# Designing a minibinder against a bdelloid F-box protein

The target is an F-box domain-containing protein from Bdelloidea.

Target sequence: MTPSTANILTLSDEILLNIFNKLDNMDVLYSIIGVNRILDRVARDTSFTQSLNFLKILDNTNNLKINFILDRFCLDIIPRIKHSIKCLTIDLFSIDRVLRIGNYPQLRKLTLNNVQR

Starting minibinder: MKKKKATIRFKLTFKDDDGDEPVEYEVPITIDDDNFAETIIKPINKILKKFKSVSGKPKYLEFYFDYLIPL

Predicted starting complex, target first:
């Protein structure tokens, strides 16, 4: 075995899960989903896909960056994992867009942030 | 075309309330797989209208989906 074959893509799914579990699940989803087949498969584990909390992203005051991140979630990430989502936390301004992506067959809890301005 | 009955429980935490006590109640809804977003948004808007005249401002709304018919 050569050192060039001991990169992140040669690690077992269990090791990758342990690495990804040290990160916030929203970061795992945003950064890993769709990157490649191996990492995408691991990032789709229920550990990362059951509870989505967009309020952590919304703590960022940059509206353009927030919209860019929401676009990637709504257009790419959520469609791939929505069958597994059980808990969803988001603001009132984005809920219509997120719910119109499709069905959420396992949704059990929805939290809306209504901090009014 | 499968329609599910679900009970939605709402939890409200008012920003100006002492102690952040939740207000909970149940609204029965029928979930429509063909129009999922409208099925959920209507009860949300109804709740927001019902509480718009309350002096406190809720911090968040929590909706729990309790399915009355087994999946």
């Amino acid at each position: 075995m050569t050192p060039s074959t001991a990169n992140i893509l040669t690690l077992s799914d269990e090791i990758l899960l342990n690495i990804f579990n040290k990160l916030d699940n929203m970061d795992v989803l945003y950064s890993i989903i769709g990157v490649n087949r191996i990492l995408d498969r691991v990032a789709r584990d229920t550990s990362f896909t059951q509870s989505l909390n967009f309020l952590k992203i919304l703590d960022n005051t940059n509206n353009l960056k927030i919209n860019f991140i929401l676009d990637r979630f709504c257009l790419d990430i959520i469609p791939r994992i929505k069958h597994s989502i059980k808990c969803l936390t988001i603001d009132l301004f984005s809920i219509d867009r997120v719910l119109r992506i499709g069905n959420y067959p396992q949704l059990r809890k929805l939290t809306l942030n209504n901090v009014q301005r | 075309m499968k329609k599910k009955k679900a009970t939605i429980r709402f939890k409200l935490t008012f920003k100006d309330d002492d102690g952040d006590e939740p207000v909970e109640y149940e609204v029965p809804i029928t979930i429509d797989d063909d129009n999922f977003a409208e099925t959920i948004i209507k009860p949300i808007n109804k709740i927001l209208k019902k509480f718009k005249s309350v002096s406190g401002k809720p911090k968040y709304l929590e909706f729990y989906f309790d399915y009355l018919i087994p999946l």

All structures and effects on binding described here are computed estimates, and none has been measured.

## The binder's third strand

The first mutant is P58V+L61I. The binder's loop residue P58 only grazes target N114, while L61, in the third strand, forms backbone hydrogen bonds with target L112. The predicted binding call is a gain, and this mutant becomes the running best. The backbone pairing holds, and both new side chains reach target V115. Branched residues suit extended backbones, which may help, though neither swap is tested alone.

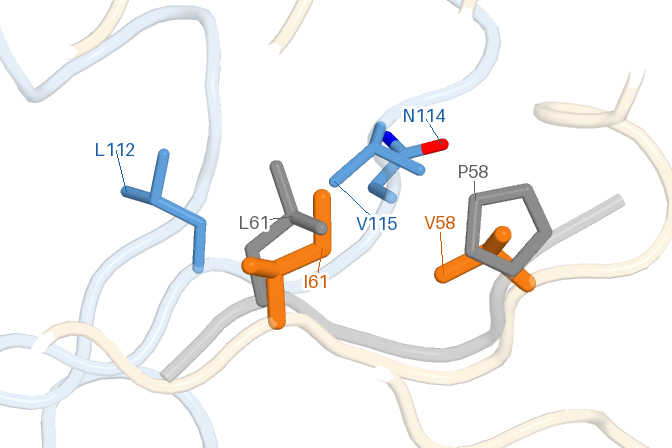
P58V+L61I beside target L112, N114 and V115, with old side chains in gray, new ones in orange and target residues in blue. Throughout, dashed lines are the polar contacts of just the one model drawn; the text goes by what most predictions agree on, which may be fewer bonds.

F63I changes a strand residue that pairs with the backbone of target L110 and leans on target L112. Owing to this swap, the modelled complex strengthens, and it is carried forward. I63 touches both leucines, and the binder's helix residue I44 shifts from target I95 to L112. Binder V58 gains a hydrogen bond to target N114, although the V115 contacts go. A compact aliphatic side chain probably fits between helix and target better than a ring.

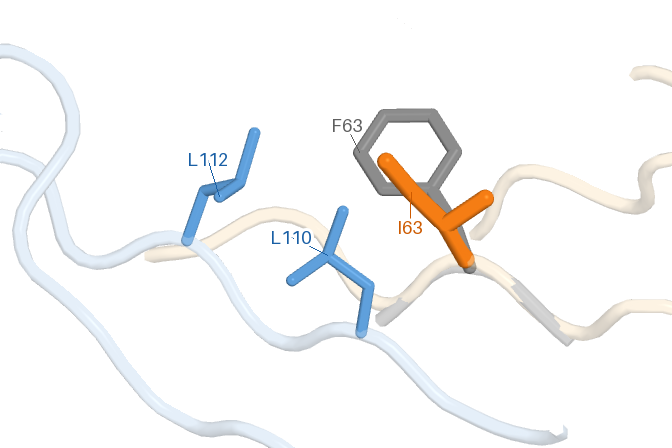
F63I with target L110 and L112.

## The helix and its flanking loops

In D33Y+F36N, the binder's loop residue D33 brushes target N103, and helix residue F36 rests against target N103 and Y104. The change seems to hurt predicted binding badly and is dropped. Y33 finds no lasting partner, N36 hardly reaches N103, and binder K4 loses its hydrogen bond to the backbone of target P105. Losing the large ring at 36 is a plausible cause, but Y33 may contribute.

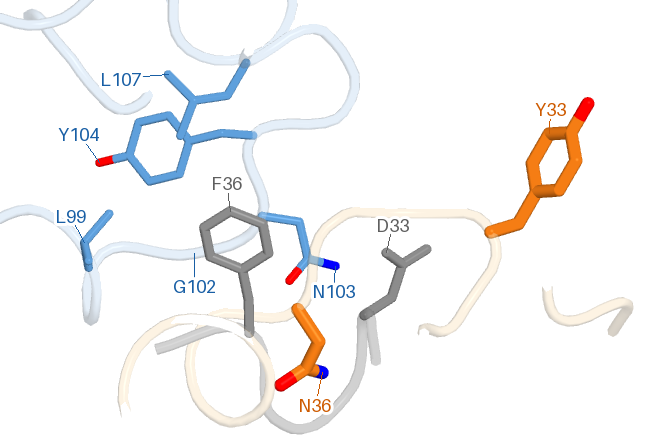
D33Y+F36N near target L99, N103 and Y104.

D33E+Y60K alters the same light contact with target N103, along with a strand tyrosine lying against target N113. The pair has a neutral influence on predicted binding and is not kept. E33 makes fuller contact with N103, and K60 still meets N113. Position 60 may not need a ring, unless the two effects cancel.

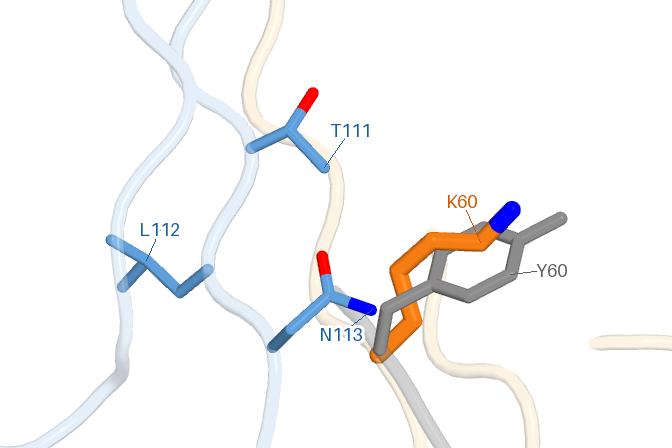
Y60K with target T111, L112 and N113.

K57R replaces a binder loop lysine that has no consistent contact with the target. The predicted binding call is no change, so the running best stands. Arginine finds no partner either, as might be expected when one positive side chain replaces another away from the target.

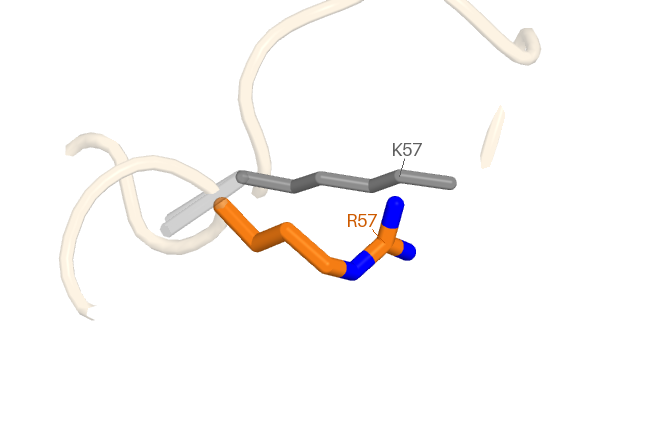
K57R, with no target residue close enough to be drawn.

A37M+I61V changes a helix alanine nestled against target L99 and R100, and the strand residue paired with target L112. The modelled complex stays about as strong as before, and neither swap is retained. V61 keeps the pairing and M37 additionally reaches target D96. However, binder E38 loses its salt bridge to R100, and binder I41 leaves D96 and L99. The longer methionine apparently trades its neighbors' contacts for its own.

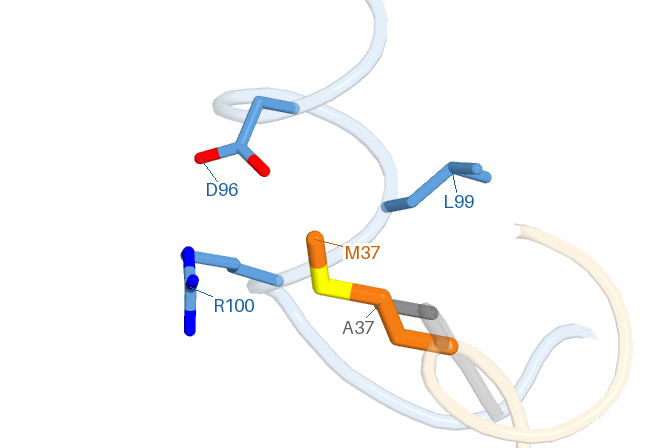
A37M with target D96, L99 and R100.

In I40Q+K59M, the binder's helix residue I40 sits against target L99, and strand residue K59 pairs with the backbone of target N114. The change seems to hurt greatly in the prediction and is discarded. M59 preserves the pairing, but Q40 loses L99, and binder A37 comes away from target L99 and R100. A polar amide probably suits this hydrophobic spot poorly, though the swap at 59 could share the blame.

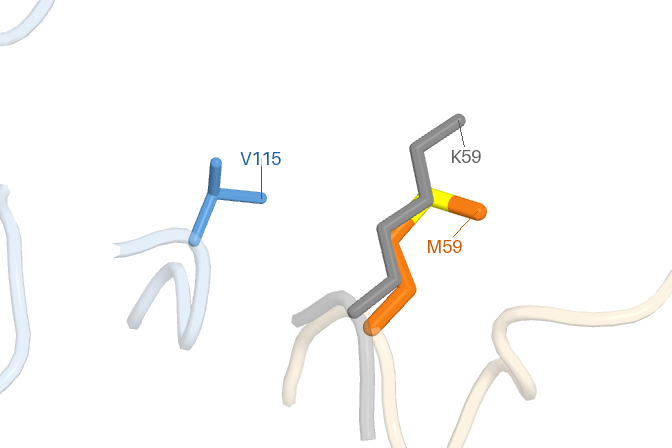
K59M near target V115.

## Side chains along the strand and helix

I61S+F65Y changes two strand residues. Binder I61 pairs with target L112, while F65 pairs with target R108 and lies against L107 and R108. The combination strongly disfavors predicted binding and is set aside. The same contacts remain, so they do not explain the loss. Serine may support the strand less well than leucine, isoleucine or valine, or the tyrosine hydroxyl may be awkward to bury.

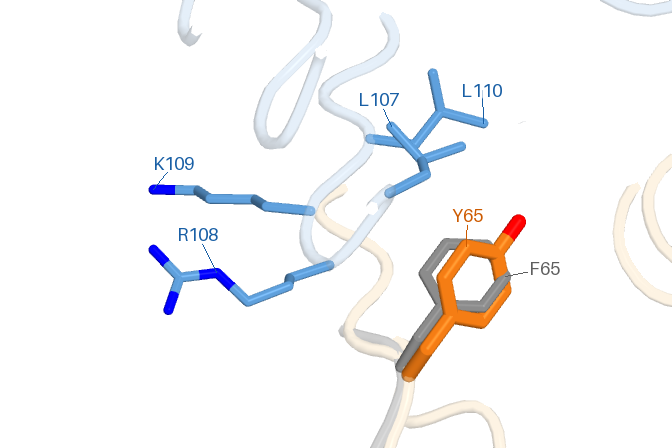
F65Y with target L107, R108, K109 and L110.

In L48Y+V58I, the binder's helix residue L48 touches target L92, and V58 hydrogen-bonds through its backbone to target N114. The predicted binding call is no change, and the mutant goes no further. Both interactions survive, suggesting that these positions have room for larger side chains but gain little from them.

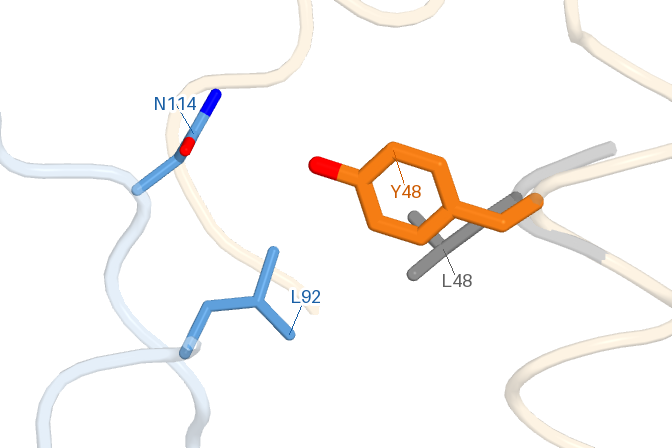
L48Y with target L92 and N114.

S55Y+Y64D replaces a binder loop serine that skims target N114 and a strand tyrosine resting on target K109. The modelled complex holds about as well as before, so the running best is unchanged. Y55 forms a backbone hydrogen bond to N114, while D64 only grazes target R108 and K109. Placing an acid near these positive residues brings no evident net reward.

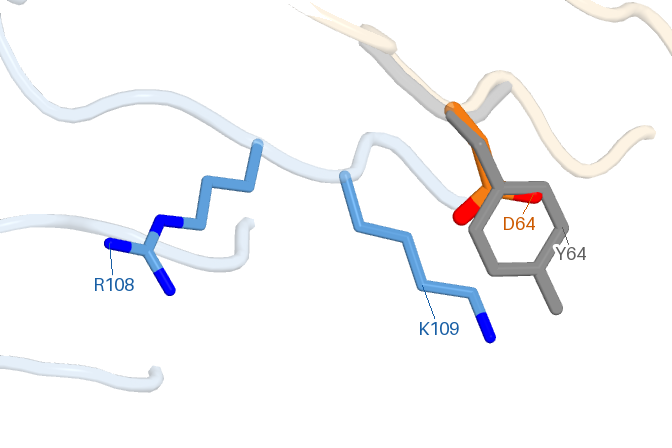
Y64D with target R108 and K109.

## Around the target's N103

F36L removes the binder ring that lies against target N103 and Y104. The change seems to hurt predicted binding and is rejected. Leucine keeps only Y104. Binder K4 loses its hydrogen bond to target P105, and binder V58 and K59 lose theirs to target N114, despite new contacts with target V115 and Q116. Hydrophobicity alone appears insufficient here, and the broad ring may help seat the whole binder.

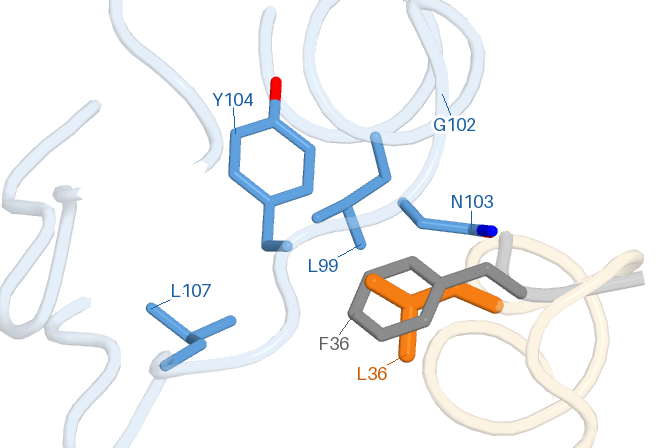
F36L near target L99, N103 and Y104.

D33E+I47V combines a swap at the binder aspartate that brushes target N103 with one at a helix residue that makes no lasting target contact. The pair favors predicted binding and becomes the running best. E33 reaches N103 more fully, V47 stays clear of the target, and binder Y67 gains contact with target L107. Glutamate's extra length may help, but D33E gave no net gain alongside Y60K, so the credit cannot go to it alone.

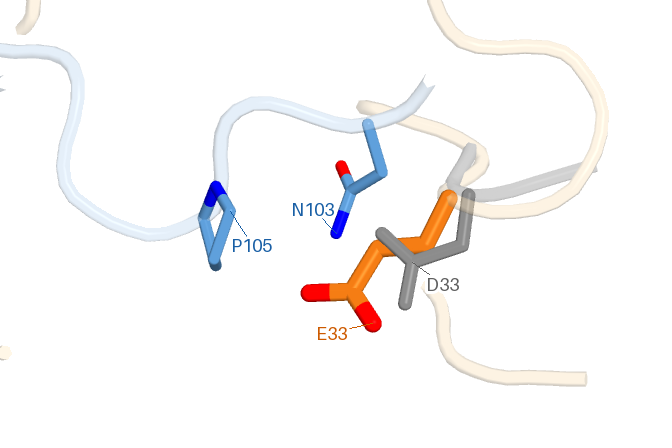
D33E with target N103 and P105.

E33K reverses the charge of the binder residue now touching target N103. The predicted binding call is a loss, so glutamate stays. Lysine still reaches N103, but the hydrogen bonds from binder K4 to target P105, and from binder V58 and K59 to target N114, disappear. Reach is apparently not enough, and a positive charge may be unwelcome facing a site that includes R100, R108 and K109.

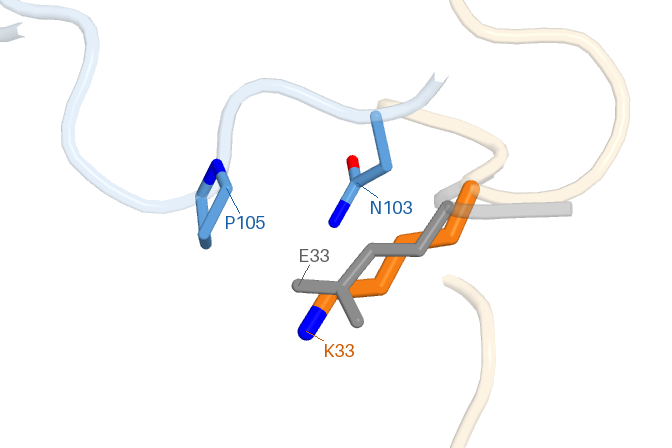
E33K with target N103 and P105.

## The strand pairing and its surroundings

In Y64V+F65H, binder Y64 rests on target K109, and F65 covers target L107 and R108. Owing to these swaps, the modelled complex weakens sharply, and both are dropped. V64 hardly touches R108, and H65 keeps its backbone pairing but loses its side-chain contacts. Binder Y67 also loses its hydrogen bond to L107. Since Y64D was tolerated in another pair, the more polar ring at 65 is the likelier cause.

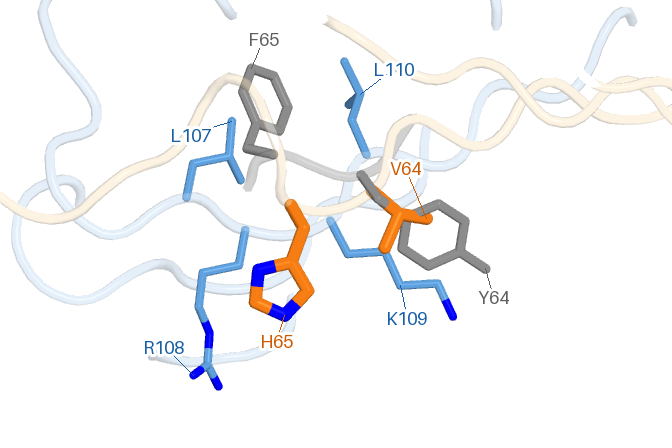
Y64V+F65H with target L107, R108, K109 and L110.

I63Y changes the binder residue that pairs with target L110 and contacts both L110 and L112. The change seems to hurt predicted binding severely, and isoleucine is retained. Tyrosine touches the same leucines, but binder I44 moves from L112 to L110. As with phenylalanine, a ring here probably crowds the helix, and the hydroxyl may add a cost for burial.

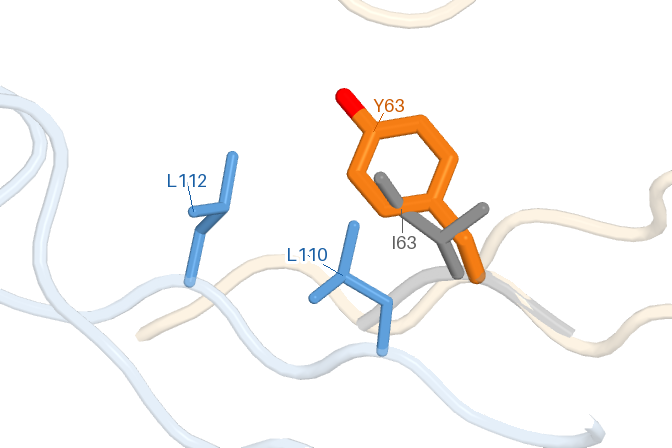
I63Y with target L110 and L112.

I41Q replaces a binder helix residue lying against target D96 and L99. It has a neutral influence on predicted binding and is not adopted. Glutamine only skims target I95, D96 and L99. This position, next to a charged residue, may be exposed enough to accept a polar side chain.

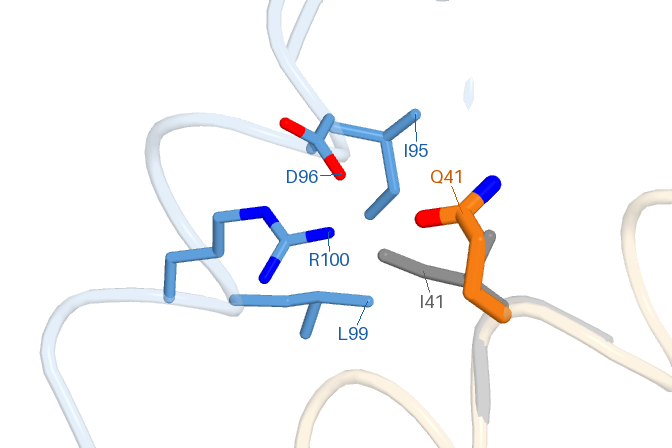
I41Q with target I95, D96, L99 and R100.

In K59I+L71V, binder K59 pairs with the backbone of target N114, and the terminal L71 touches target Q106. The predicted binding call is a loss, and the running best stands. I59 keeps the pairing, but the shorter V71 loses Q106. That contact may matter, or lysine may be preferable at 59, since both mutants that replace it fare worse. Neither separates these possibilities.

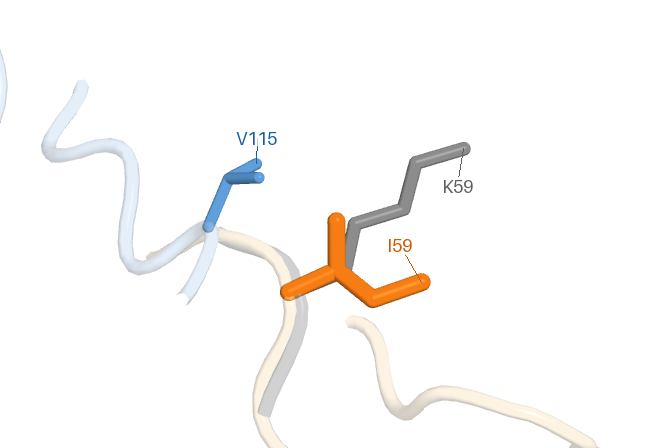
K59I near target V115.

## What the target wants from a binder

The best design overall carries D33E+I47V+P58V+L61I+F63I. It is predicted to bind far better than the starting design, with a confidently modelled interface.

Final minibinder: MKKKKATIRFKLTFKDDDGDEPVEYEVPITIDEDNFAETIIKPINKVLKKFKSVSGKVKYIEIYFDYLIPL

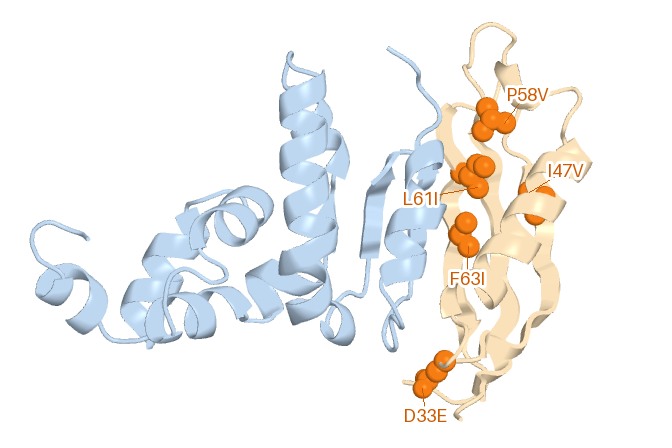
The final complex, with the target in pale blue, the binder in pale orange and side chains that differ from the start as orange spheres.

The predictions favor a binder strand whose positions 59, 61, 63 and 65 pair with the backbone of target N114, L112, L110 and R108. They favor an aliphatic residue at 61, isoleucine over an aromatic ring at 63, and phenylalanine at 65. Binder E62 adds a salt bridge to target K109, though its value is untested.

On the binder's helix, they favor phenylalanine at 36 against target N103 and Y104, and probably a hydrophobic residue at 40 against target L99. Glutamate is preferred to lysine at 33. Binder positions 41 and 57 appear tolerant, as do 48, 55, 60 and 64 within the pairs tried.

The clearest things to avoid are tyrosine at 63, a smaller side chain at 36 and lysine at 33. Paired swaps also warn against more polar residues at 40, 61 and 65, and against replacing K59 or shortening L71.